The target is a bacterial DUF2087 domain-containing protein.

Target sequence: MPTLTLVPENWEQDFAYQRVRHLIKERFRRDTLPDLNALLFLIGVQELGRWQADFTKEEKRDLMHVAVCRLLAEDGHYRFLGRDDDGWPHYELTSKIPPTDLKGQEELLKEKIIAYFGDLEAEEGFIG

Starting minibinder sequence: SRRSRDLSEAELALVLALLAELRASGDPGITPRTAVMMVAFESFENDPDDPEEFRRYRYATFFGLPPPSQ

The two are predicted to dock like this:
Amino acid sequence: MPTLTLVPENWEQDFAYQRVRHLIKERFRRDTLPDLNALLFLIGVQELGRWQADFTKEEKRDLMHVAVCRLLAEDGHYRFLGRDDDGWPHYELTSKIPPTDLKGQEELLKEKIIAYFGDLEAEEGFIG
Amino acid sequence: SRRSRDLSEAELALVLALLAELRASGDPGITPRTAVMMVAFESFENDPDDPEEFRRYRYATFFGLPPPSQ
């Protein structure tokens, strides 16, 4: 049986991740595929929920933080504490992720990104 | 004001113009919230930020470290 004895998980994840990138590009009428930072930005803006379209550089960094916290909360690494008076969500670290290199970090984030946008697609609110 | 980051007059005009254009093109699924996010996404991609700086910030959050020094 030489055809397919093992398909690496990274291959399946990469396919699913590229599908997300294409869906977001199409939905937001973009000329190029969004990279990891662009997808995290969108998650941050979604989680912030404010009627705001222009962000300072500091706010973009805070959106990165919010997005990563939200994604890692799915596995219990961060805990949502609530929103401040400006509507910004806040998180507390509750369980450290074991050390990994940059590639391992990005692979976990991609896994969570796939799940995040998959849930939104099923609800027909964000992508629809 | 309720919030310092509510849509400015200029942002609101762009969002409303985009919403009207997309609805006129026959895309009934576009909501005002989606239009706000489209404007935000375009602004993010058009503003030349340092991708390495964002990578350092997300790395710090990923491992529960303090934000990088500026």
């Amino acid at each position: 049986m030489p055809t397919l004895t093992l398909v690496p998980e990274n291959w399946e994840q990469d396919f699913a991740y590229q599908r997300v990138r294409h869906l977001i590009k199409e939905r937001f009428r973009r000329d190029t595929l969004p990279d990891l930072n662009a997808l995290l930005f969108l998650i941050g803006v979604q989680e912030l929920g404010r009627w705001q379209a222009d962000f300072t550089k500091e706010e973009k960094r805070d959106l990165m933080h919010v997005a990563v916290c939200r994604l890692l909360a799915e596995d219990g690494h961060y805990r949502f504490l609530g929103r401040d008076d400006d509507g910004w969500p806040h998180y507390e670290l509750t369980s450290k992720i074991p050390p990994t290199d940059l590639k391992g970090q990005e692979e976990l984030l991609k896994e969570k990104i796939i799940a995040y946008f998959g849930d939104l697609e099923a609800e027909e609110g964000f992508i629809g | 004001s309720r919030r310092s980051r509510d849509l400015s007059e200029a942002e609101l005009a762009l969002v409303l113009a985009l919403l009207a254009e997309l609805r006129a093109s026959g895309d009934p699924g576009i909501t005002p919230r989606t239009a706000v996010m489209m404007v935000a996404f375009e602004s993010f991609e058009n503003d030349p930020d340092d991708p390495e700086e964002f990578r350092r910030y997300r790395y710090a959050t990923f491992f529960g470290l303090p934000p990088p020094s500026q």

All structures and binding effects described here are predicted by computation, and none has been measured.

## Mutant 1

If the binder receives proline in place of Ser4, aspartate in place of Glu11, arginine in place of Met37 and isoleucine in place of Phe62, predicted binding is about unchanged. Arg37 keeps the methionine's packing partners and adds a hydrogen bond to target Gln46, while Pro4 rests against target Arg50 and Asp86. The smaller Ile62 loses target Val68, Ile97 and Leu108, and Asp11 only grazes target Ala53 and Asp54. Gains and losses may cancel. The starting design remains the baseline.

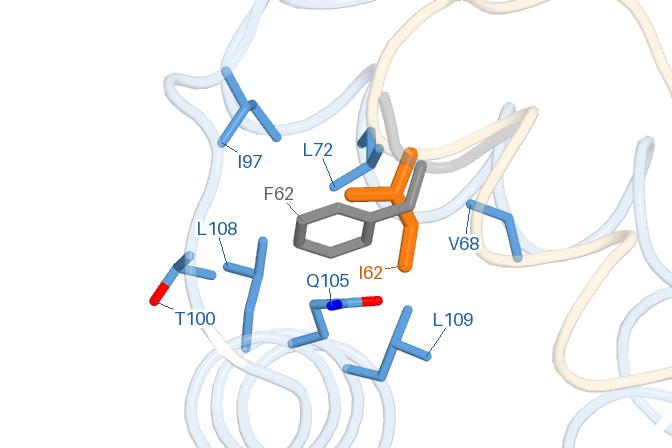
Isoleucine (orange) in place of Phe62 (gray), with target residues in blue, including Val68, Leu72, Gln105 and Leu109. Here and below, any dashes link polar atoms that lie close in one sampled model; a bond that most other predictions lack is treated as absent in the text.

## Mutant 2

Phenylalanine in place of Pro32 has, as its predicted consequence for complex formation, a gain. Both residues lie against target Trp51 from the binder's second helix. An aromatic ring plausibly offers the indole a broader nonpolar surface, although it reaches no new partner. Binder Arg33 gives up a hydrogen bond to the backbone of target Arg50. Phe32 enters the baseline.

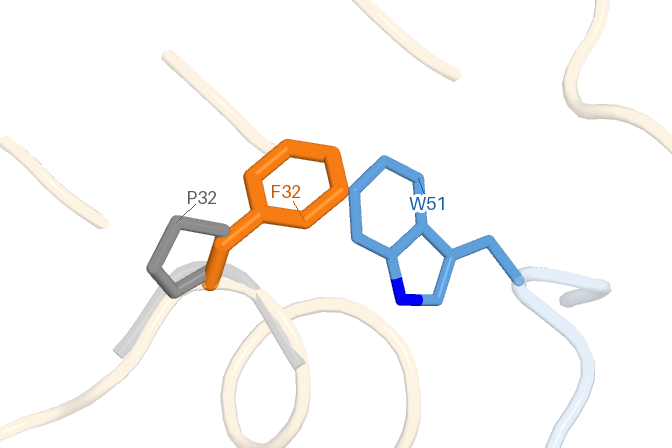
Phenylalanine in place of Pro32, beside target Trp51.

## Mutant 3

With glutamine in place of Val36, affinity for the target is expected to decrease. This second-helix position still touches target Trp51 and gains a backbone hydrogen bond to it, but binder Phe32 loses its own contact with that tryptophan. The longer, polar side chain may disturb a nonpolar cluster that compact valine supports. The baseline keeps Val36.

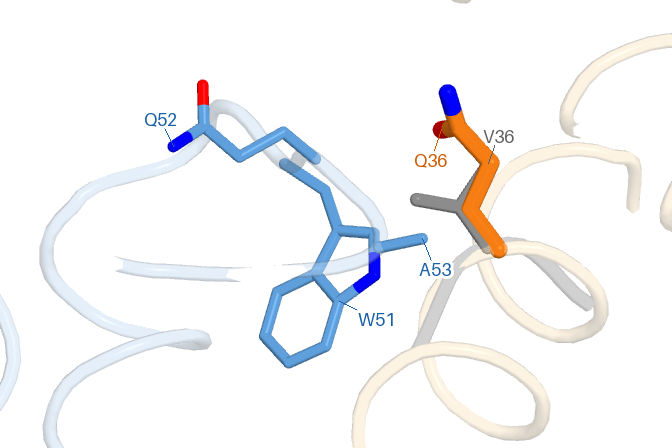
Glutamine in place of Val36, with target Trp51, Gln52 and Ala53.

## Mutant 4

As for tryptophan in place of Arg58, modelled binding stays about level. In the third helix, the arginine forms a salt bridge with target Glu106 and a hydrogen bond with target Gln105. Tryptophan forfeits these, retains the contacts with target Leu36 and Asn37, and adds packing against target Leu40 and Leu109. The exchange of polar for nonpolar contact appears roughly even, and the baseline is unchanged.

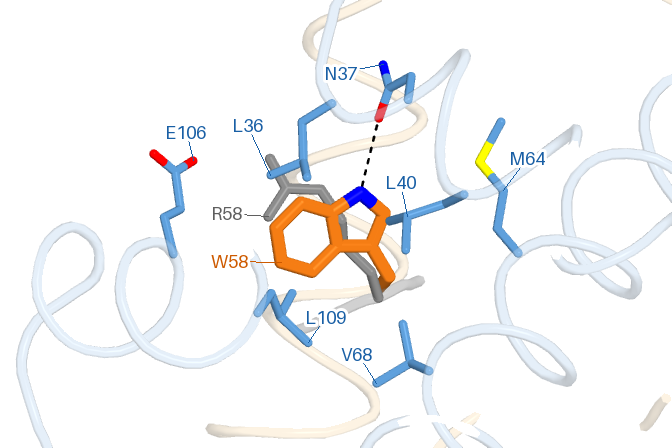
Tryptophan in place of Arg58, near target Leu36, Asn37, Leu40, Glu106 and Leu109.

## Mutant 5

Consider histidine in place of Arg2, alanine in place of Leu22 and tyrosine in place of Arg33. Together they make little difference to predicted binding. In the N-terminal loop, where Arg2 only brushes target Glu59, His2 lies against target Glu58, Glu59 and Trp88 and hydrogen-bonds to target Asp62. Tyr33 trades hydrogen bonding with target Gln46 for a bond to the backbone of target Val45 and packing against target Gly49 and Trp51. Position 22 stays peripheral. The contacts do not explain why nothing is gained, and the baseline stands.

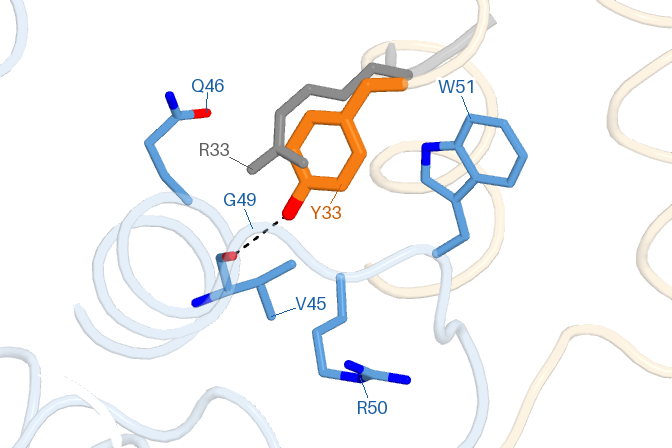
Tyrosine in place of Arg33, with target Val45, Gln46, Gly49 and Trp51.

## Mutant 6

If the third helix takes asparagine in place of Phe54, arginine in place of Tyr59 and alanine in place of Thr61, the computed verdict for binding is improvement. Tyr59 scarcely reaches the target, whereas Arg59 lies along target Leu102 and hydrogen-bonds to target Gln105 and the Thr100 backbone. Ala61 loses a hydrogen bond to target His65 but keeps its backbone bond to target Tyr78. Asn54 retains target Asn37 and Met64 while releasing target Lys60 and Arg61. The arginine's reach may help, but its effect is not isolated. All three substitutions join the baseline.

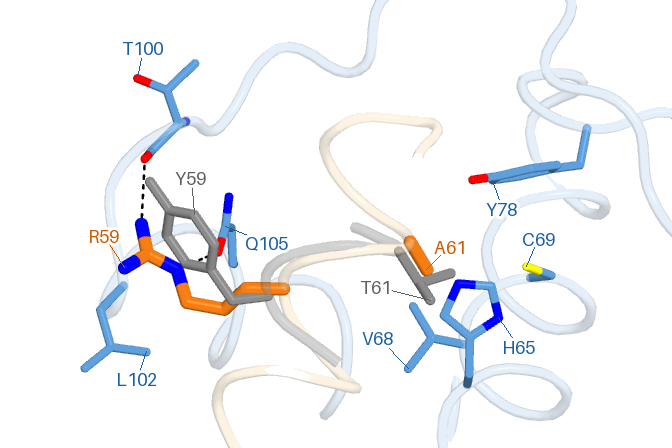
Alanine in place of Thr61 and arginine in place of Tyr59, with target His65, Tyr78, Thr100, Leu102 and Gln105.

## Mutant 7

With lysine in place of Glu42, predicted affinity stays essentially where it is. Either side chain rests against target Arg30 from the second helix. The glutamate has no salt bridge to lose, which may be why reversing the charge matters so little. Glu42 stays in the baseline.

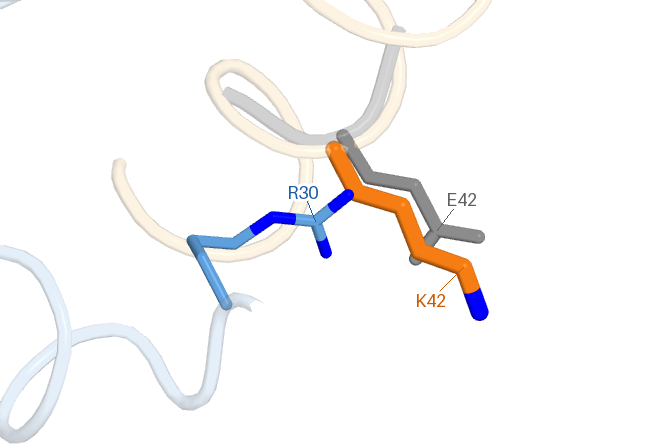
Lysine in place of Glu42, beside target Arg30.

## Mutant 8

For tyrosine in place of Phe41, predicted binding goes down. This second-helix phenylalanine sits in a largely nonpolar pocket formed by target Ile24, Phe28, Arg30, Ala38 and Leu42. Tyrosine loses the Ile24 contact and gains no hydrogen bond to the target, suggesting that the pocket accommodates a hydroxyl poorly. The substitution is not kept.

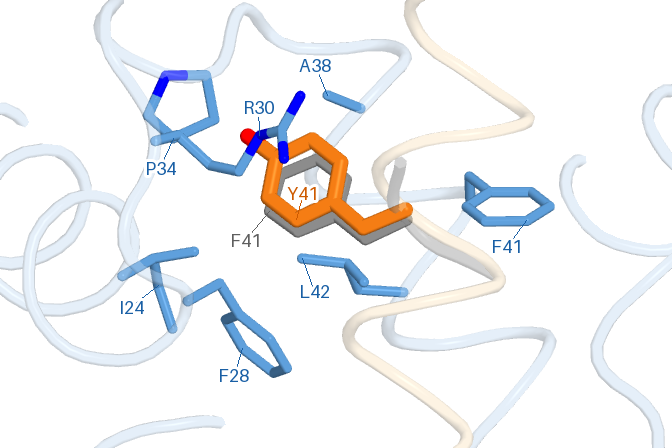
Tyrosine in place of binder Phe41, among target Ile24, Phe28, Arg30, Ala38 and Leu42.

## Mutant 9

Take methionine in place of Arg2 and tyrosine in place of Glu42. The pair is predicted to hurt binding severely. In the current baseline, Arg2 hydrogen-bonds to the backbone of target Gln46 and Leu48 and lies against target Gly49 and Trp51. Met2 makes no lasting contact, while Tyr42 still touches target Arg30. Loss of the N-terminal anchor is the likelier cause, although the substitutions are not tested separately. Neither is retained.

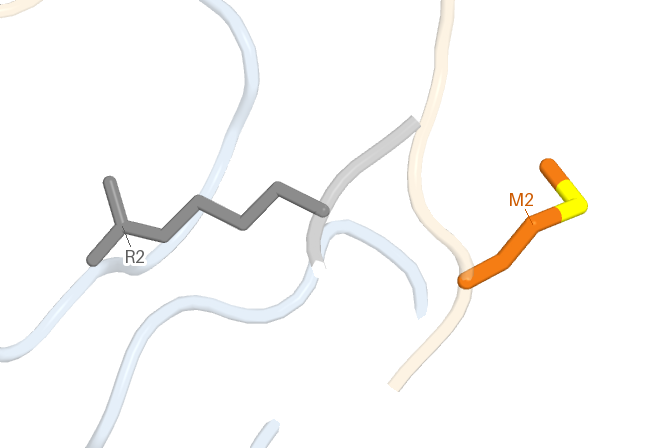
Methionine in place of Arg2, with the old binder superposed on the new pose and no target residue close enough to draw.

## Mutant 10

If leucine in place of Ser4, leucine in place of Met37, valine in place of Ala40 and lysine in place of Phe62 are introduced, the prediction for binding is severe impairment. No reliable bound arrangement emerges, so only the old contacts offer clues. Binder Phe62 occupies a mostly hydrophobic patch where a charge would probably be costly. Branching could also crowd position 37 against target Phe28 and Val45, or position 40 against target Phe41 and Ala53. Ser4 has little contact to lose. The baseline is unchanged.

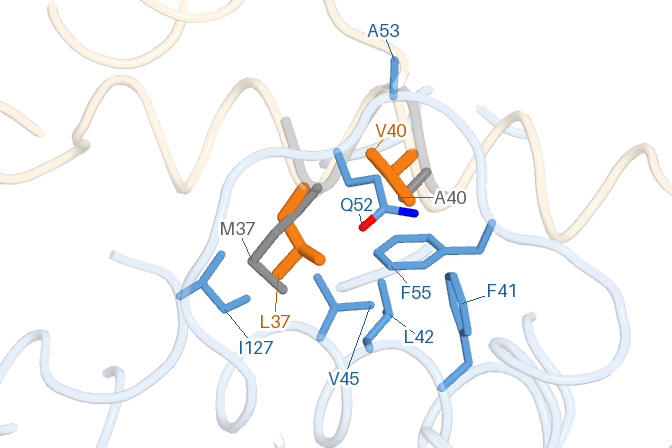
Leucine in place of Met37 and valine in place of Ala40, with target Phe41, Leu42, Val45 and Ala53.

## Mutant 11

Leucine in place of Arg2, methionine in place of Glu42 and histidine in place of Glu53 bring a large predicted loss in complex formation. Leu2 cannot reproduce the arginine's side-chain hydrogen bonds and finds no stable partner. His53, in the third helix, loses the salt bridge to target Arg61, and Met42 only skims target Arg30. A nonpolar residue at position 2 again accompanies a steep decline, though the lost salt bridge may contribute. None is carried forward.

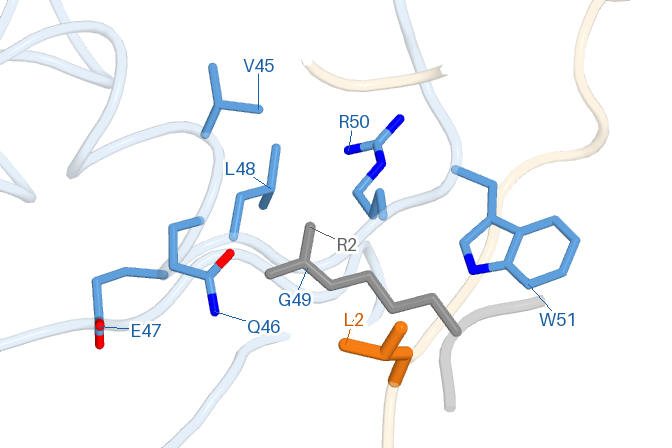
Leucine in place of Arg2, with the target segment from Val45 to Trp51.

## Mutant 12

With threonine in place of Phe62, affinity is expected to fall sharply. The phenylalanine extends from the third helix to target Val68, Leu72, Ile97, Gln105 and Leu109, whereas the mutant cannot be placed on the target with confidence. Threonine is probably too small and polar for this patch, which accepted the more hydrophobic isoleucine in mutant 1, alongside other changes. The baseline keeps Phe62.

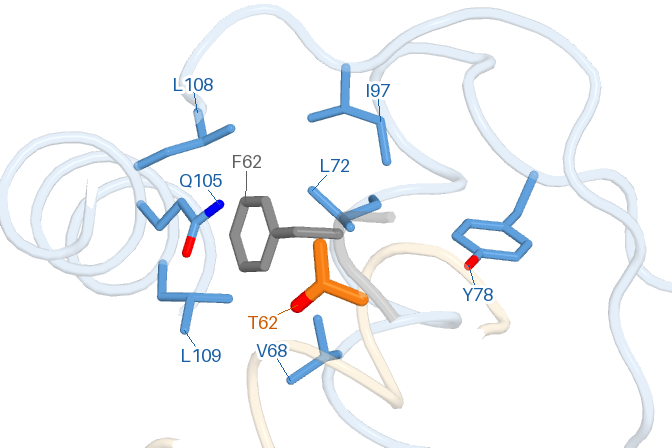
Threonine in place of Phe62, superposed on the earlier design's pose, with target Val68, Leu72, Ile97 and Leu109.

## Mutant 13

As for tyrosine in place of Arg33 with leucine in place of Phe62, computed binding drops steeply. The baseline's Arg33 touches target Trp51 and its Phe62 fills the patch around target Leu72, but the mutant has no dependable bound model for comparison. Tyr33 was tolerated in mutant 5, so suspicion falls on Leu62. However, Ile62 was also tolerated in an earlier background, so side-chain shape or the surrounding sequence may matter as well as hydrophobicity. Both substitutions are dropped.

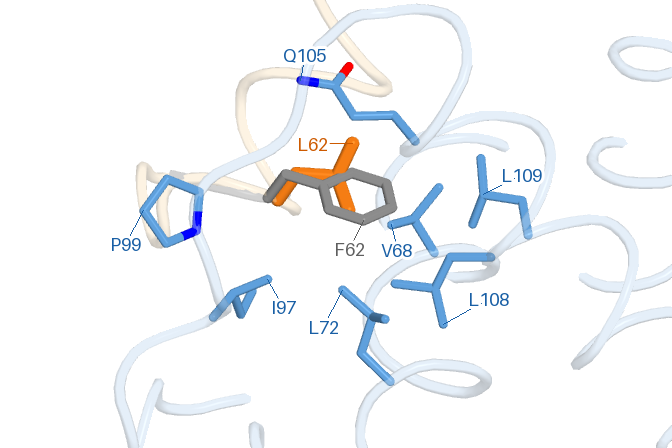
Leucine in place of Phe62, near target Val68, Leu72, Ile97, Gln105 and Leu109.

## Mutant 14

Consider glutamine in place of Glu11, aspartate in place of Glu53 and leucine in place of Ala60. They greatly weaken predicted binding and leave the binder's placement uncertain. In the baseline, Glu11 of the first helix hydrogen-bonds to the backbone of target Ala53 and Asp54, Glu53 pairs with target Arg61, and Ala60 hardly meets target His65. A shorter acid might miss its partner and a larger leucine might crowd the third helix, but the cause is unresolved. The baseline stands.

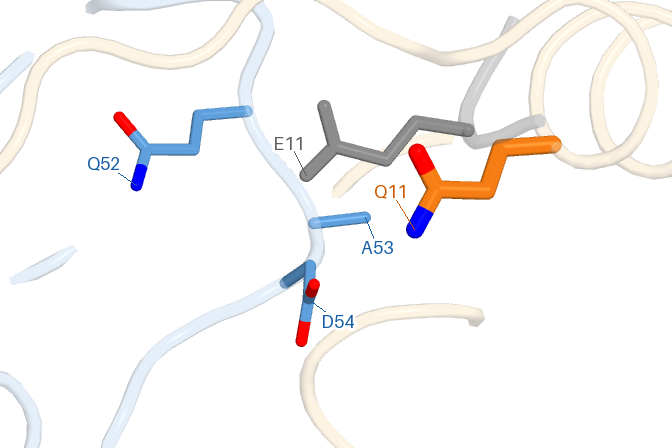
Glutamine in place of Glu11, with target Gln52, Ala53 and Asp54.

## Mutant 15

If the terminal loops receive methionine in place of Arg2, methionine in place of Gly64 and tyrosine in place of Pro67, the modelled verdict is much poorer binding. No trustworthy complex is obtained. The substitutions remove the arginine that bonds to the target backbone, a glycine at the margin of target Tyr78 and Leu93, and a proline resting on target His65. The result fits the earlier losses with nonpolar residues at position 2, although replacing glycine and proline could also reshape the C-terminal loop. None enters the baseline.

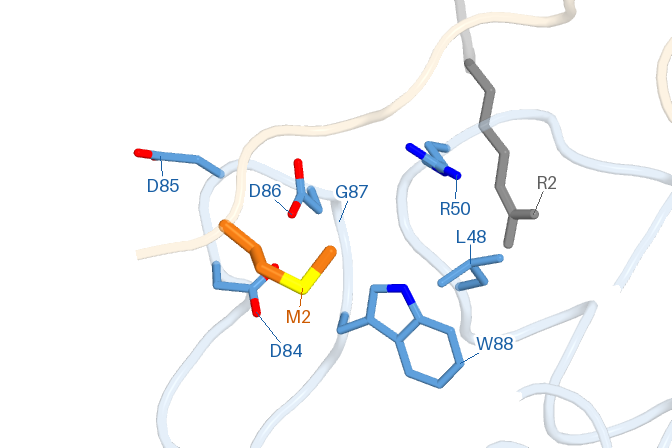
Methionine in place of Arg2, superposed on the earlier design's pose, with target Leu48, Arg50, Asp86 and Trp88.

## Mutant 16

Glycine in place of Ser1, proline in place of Arg3, glycine in place of Leu22 and tryptophan in place of Arg58 yield a predicted gain in complex formation. Trp58 gives up the salt bridge to target Glu106, keeps the hydrogen bond to target Asn37 and extends its packing to target Met64, Leu102 and Leu109. Pro3 loses a backbone bond to target Trp51, and neighboring Arg2 shifts to engage target Asp62, Asp86 and Trp88. Gly1 and Gly22 make little or no contact. Since Trp58 alone was neutral in an earlier background, it cannot be given sole credit. All four substitutions pass into the baseline.

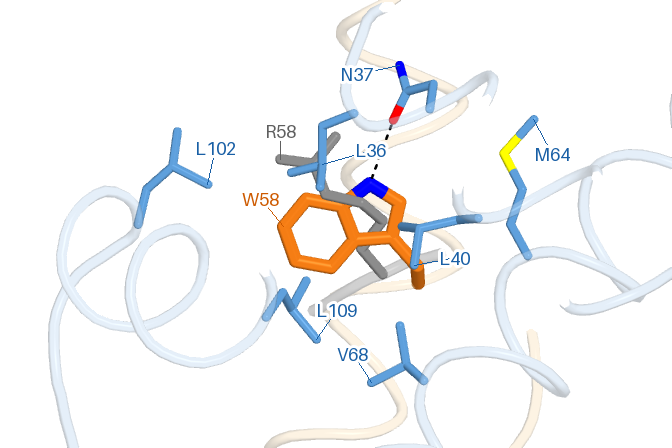
Tryptophan in place of Arg58, among target Leu36, Asn37, Leu40, Met64, Leu102 and Leu109.

## Mutant 17

With histidine in place of Arg2 and proline in place of Ser4, affinity is predicted to increase. His2 replaces the salt bridge to target Asp62 with a hydrogen bond, stays against target Trp88 and adds target Glu58 and Glu59. Unlike methionine or leucine, it offers this acidic patch a side-chain hydrogen-bond donor. Pro4 touches target Arg50, as serine does, and may stiffen the loop, while Gly1 gains a backbone bond to target Asp84. Each substitution appeared earlier in a neutral mutant, so the benefit may depend on context. Both join the baseline.

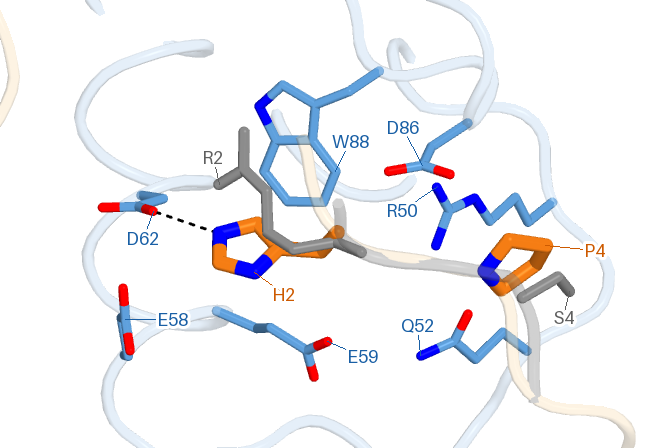
Histidine in place of Arg2 and proline in place of Ser4, with target Arg50, Glu58, Glu59, Asp62 and Trp88.

## Mutant 18

For glutamine in place of Glu11, tyrosine in place of Arg33 and arginine in place of Thr34, modelled binding goes down. Gln11 removes a like charge near target Asp54 but loosens contact with target Ala53. Tyr33 reaches target Val45, Gly49 and Trp51 at the expense of a salt bridge to target Glu124 and a hydrogen bond to target Gln46. Arg34, replacing a marginal contact, bonds to the backbone of target Arg27 and Ile127. Salt bridges from binder Arg5, Asp27 and Asp49 are also lost, which may outweigh the gains. The baseline is retained.

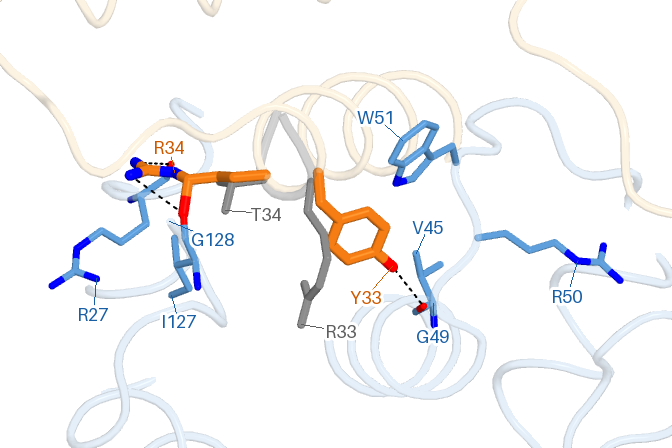
Tyrosine in place of Arg33 and arginine in place of Thr34, with target Arg27, Val45, Trp51 and Ile127.

## Final design and target preferences

Mutant 17 is the best design overall, with far better predicted binding than the start. It accumulates the substitutions of mutants 2, 6, 16 and 17.

Final sequence: GHPPRDLSEAELALVLALLAEGRASGDPGITFRTAVMMVAFESFENDPDDPEENRRYWRAAFFGLPPPSQ

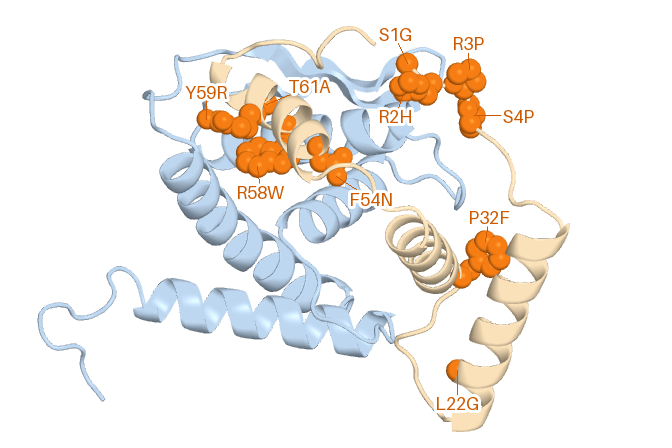
The final complex, with the target pale blue, the binder pale orange and side chains that differ from the start as orange spheres.

The predictions favor a nonpolar interface core on the binder's second and third helices. The clearest preferences are phenylalanine at position 41, in the pocket by target Ile24 and Phe28, and at position 62, against target Val68, Leu72 and Leu109. Target Trp51 is best served by binder Phe32 and Val36 together. Binder Trp58 suits the leucine-rich surface around target Asn37, although it, like Asn54, Arg59 and Ala61, shows a benefit only within a group of substitutions.

At the edges, the models favor a hydrogen-bonding residue at binder position 2, best seen as histidine followed by prolines, and tolerate either charge at position 42. They argue against tyrosine at 41, glutamine at 36 and a small polar residue at 62. Less certainly, because the evidence comes from combined substitutions, they also disfavor lysine or leucine at 62, methionine or leucine at 2, and replacement of binder Glu53.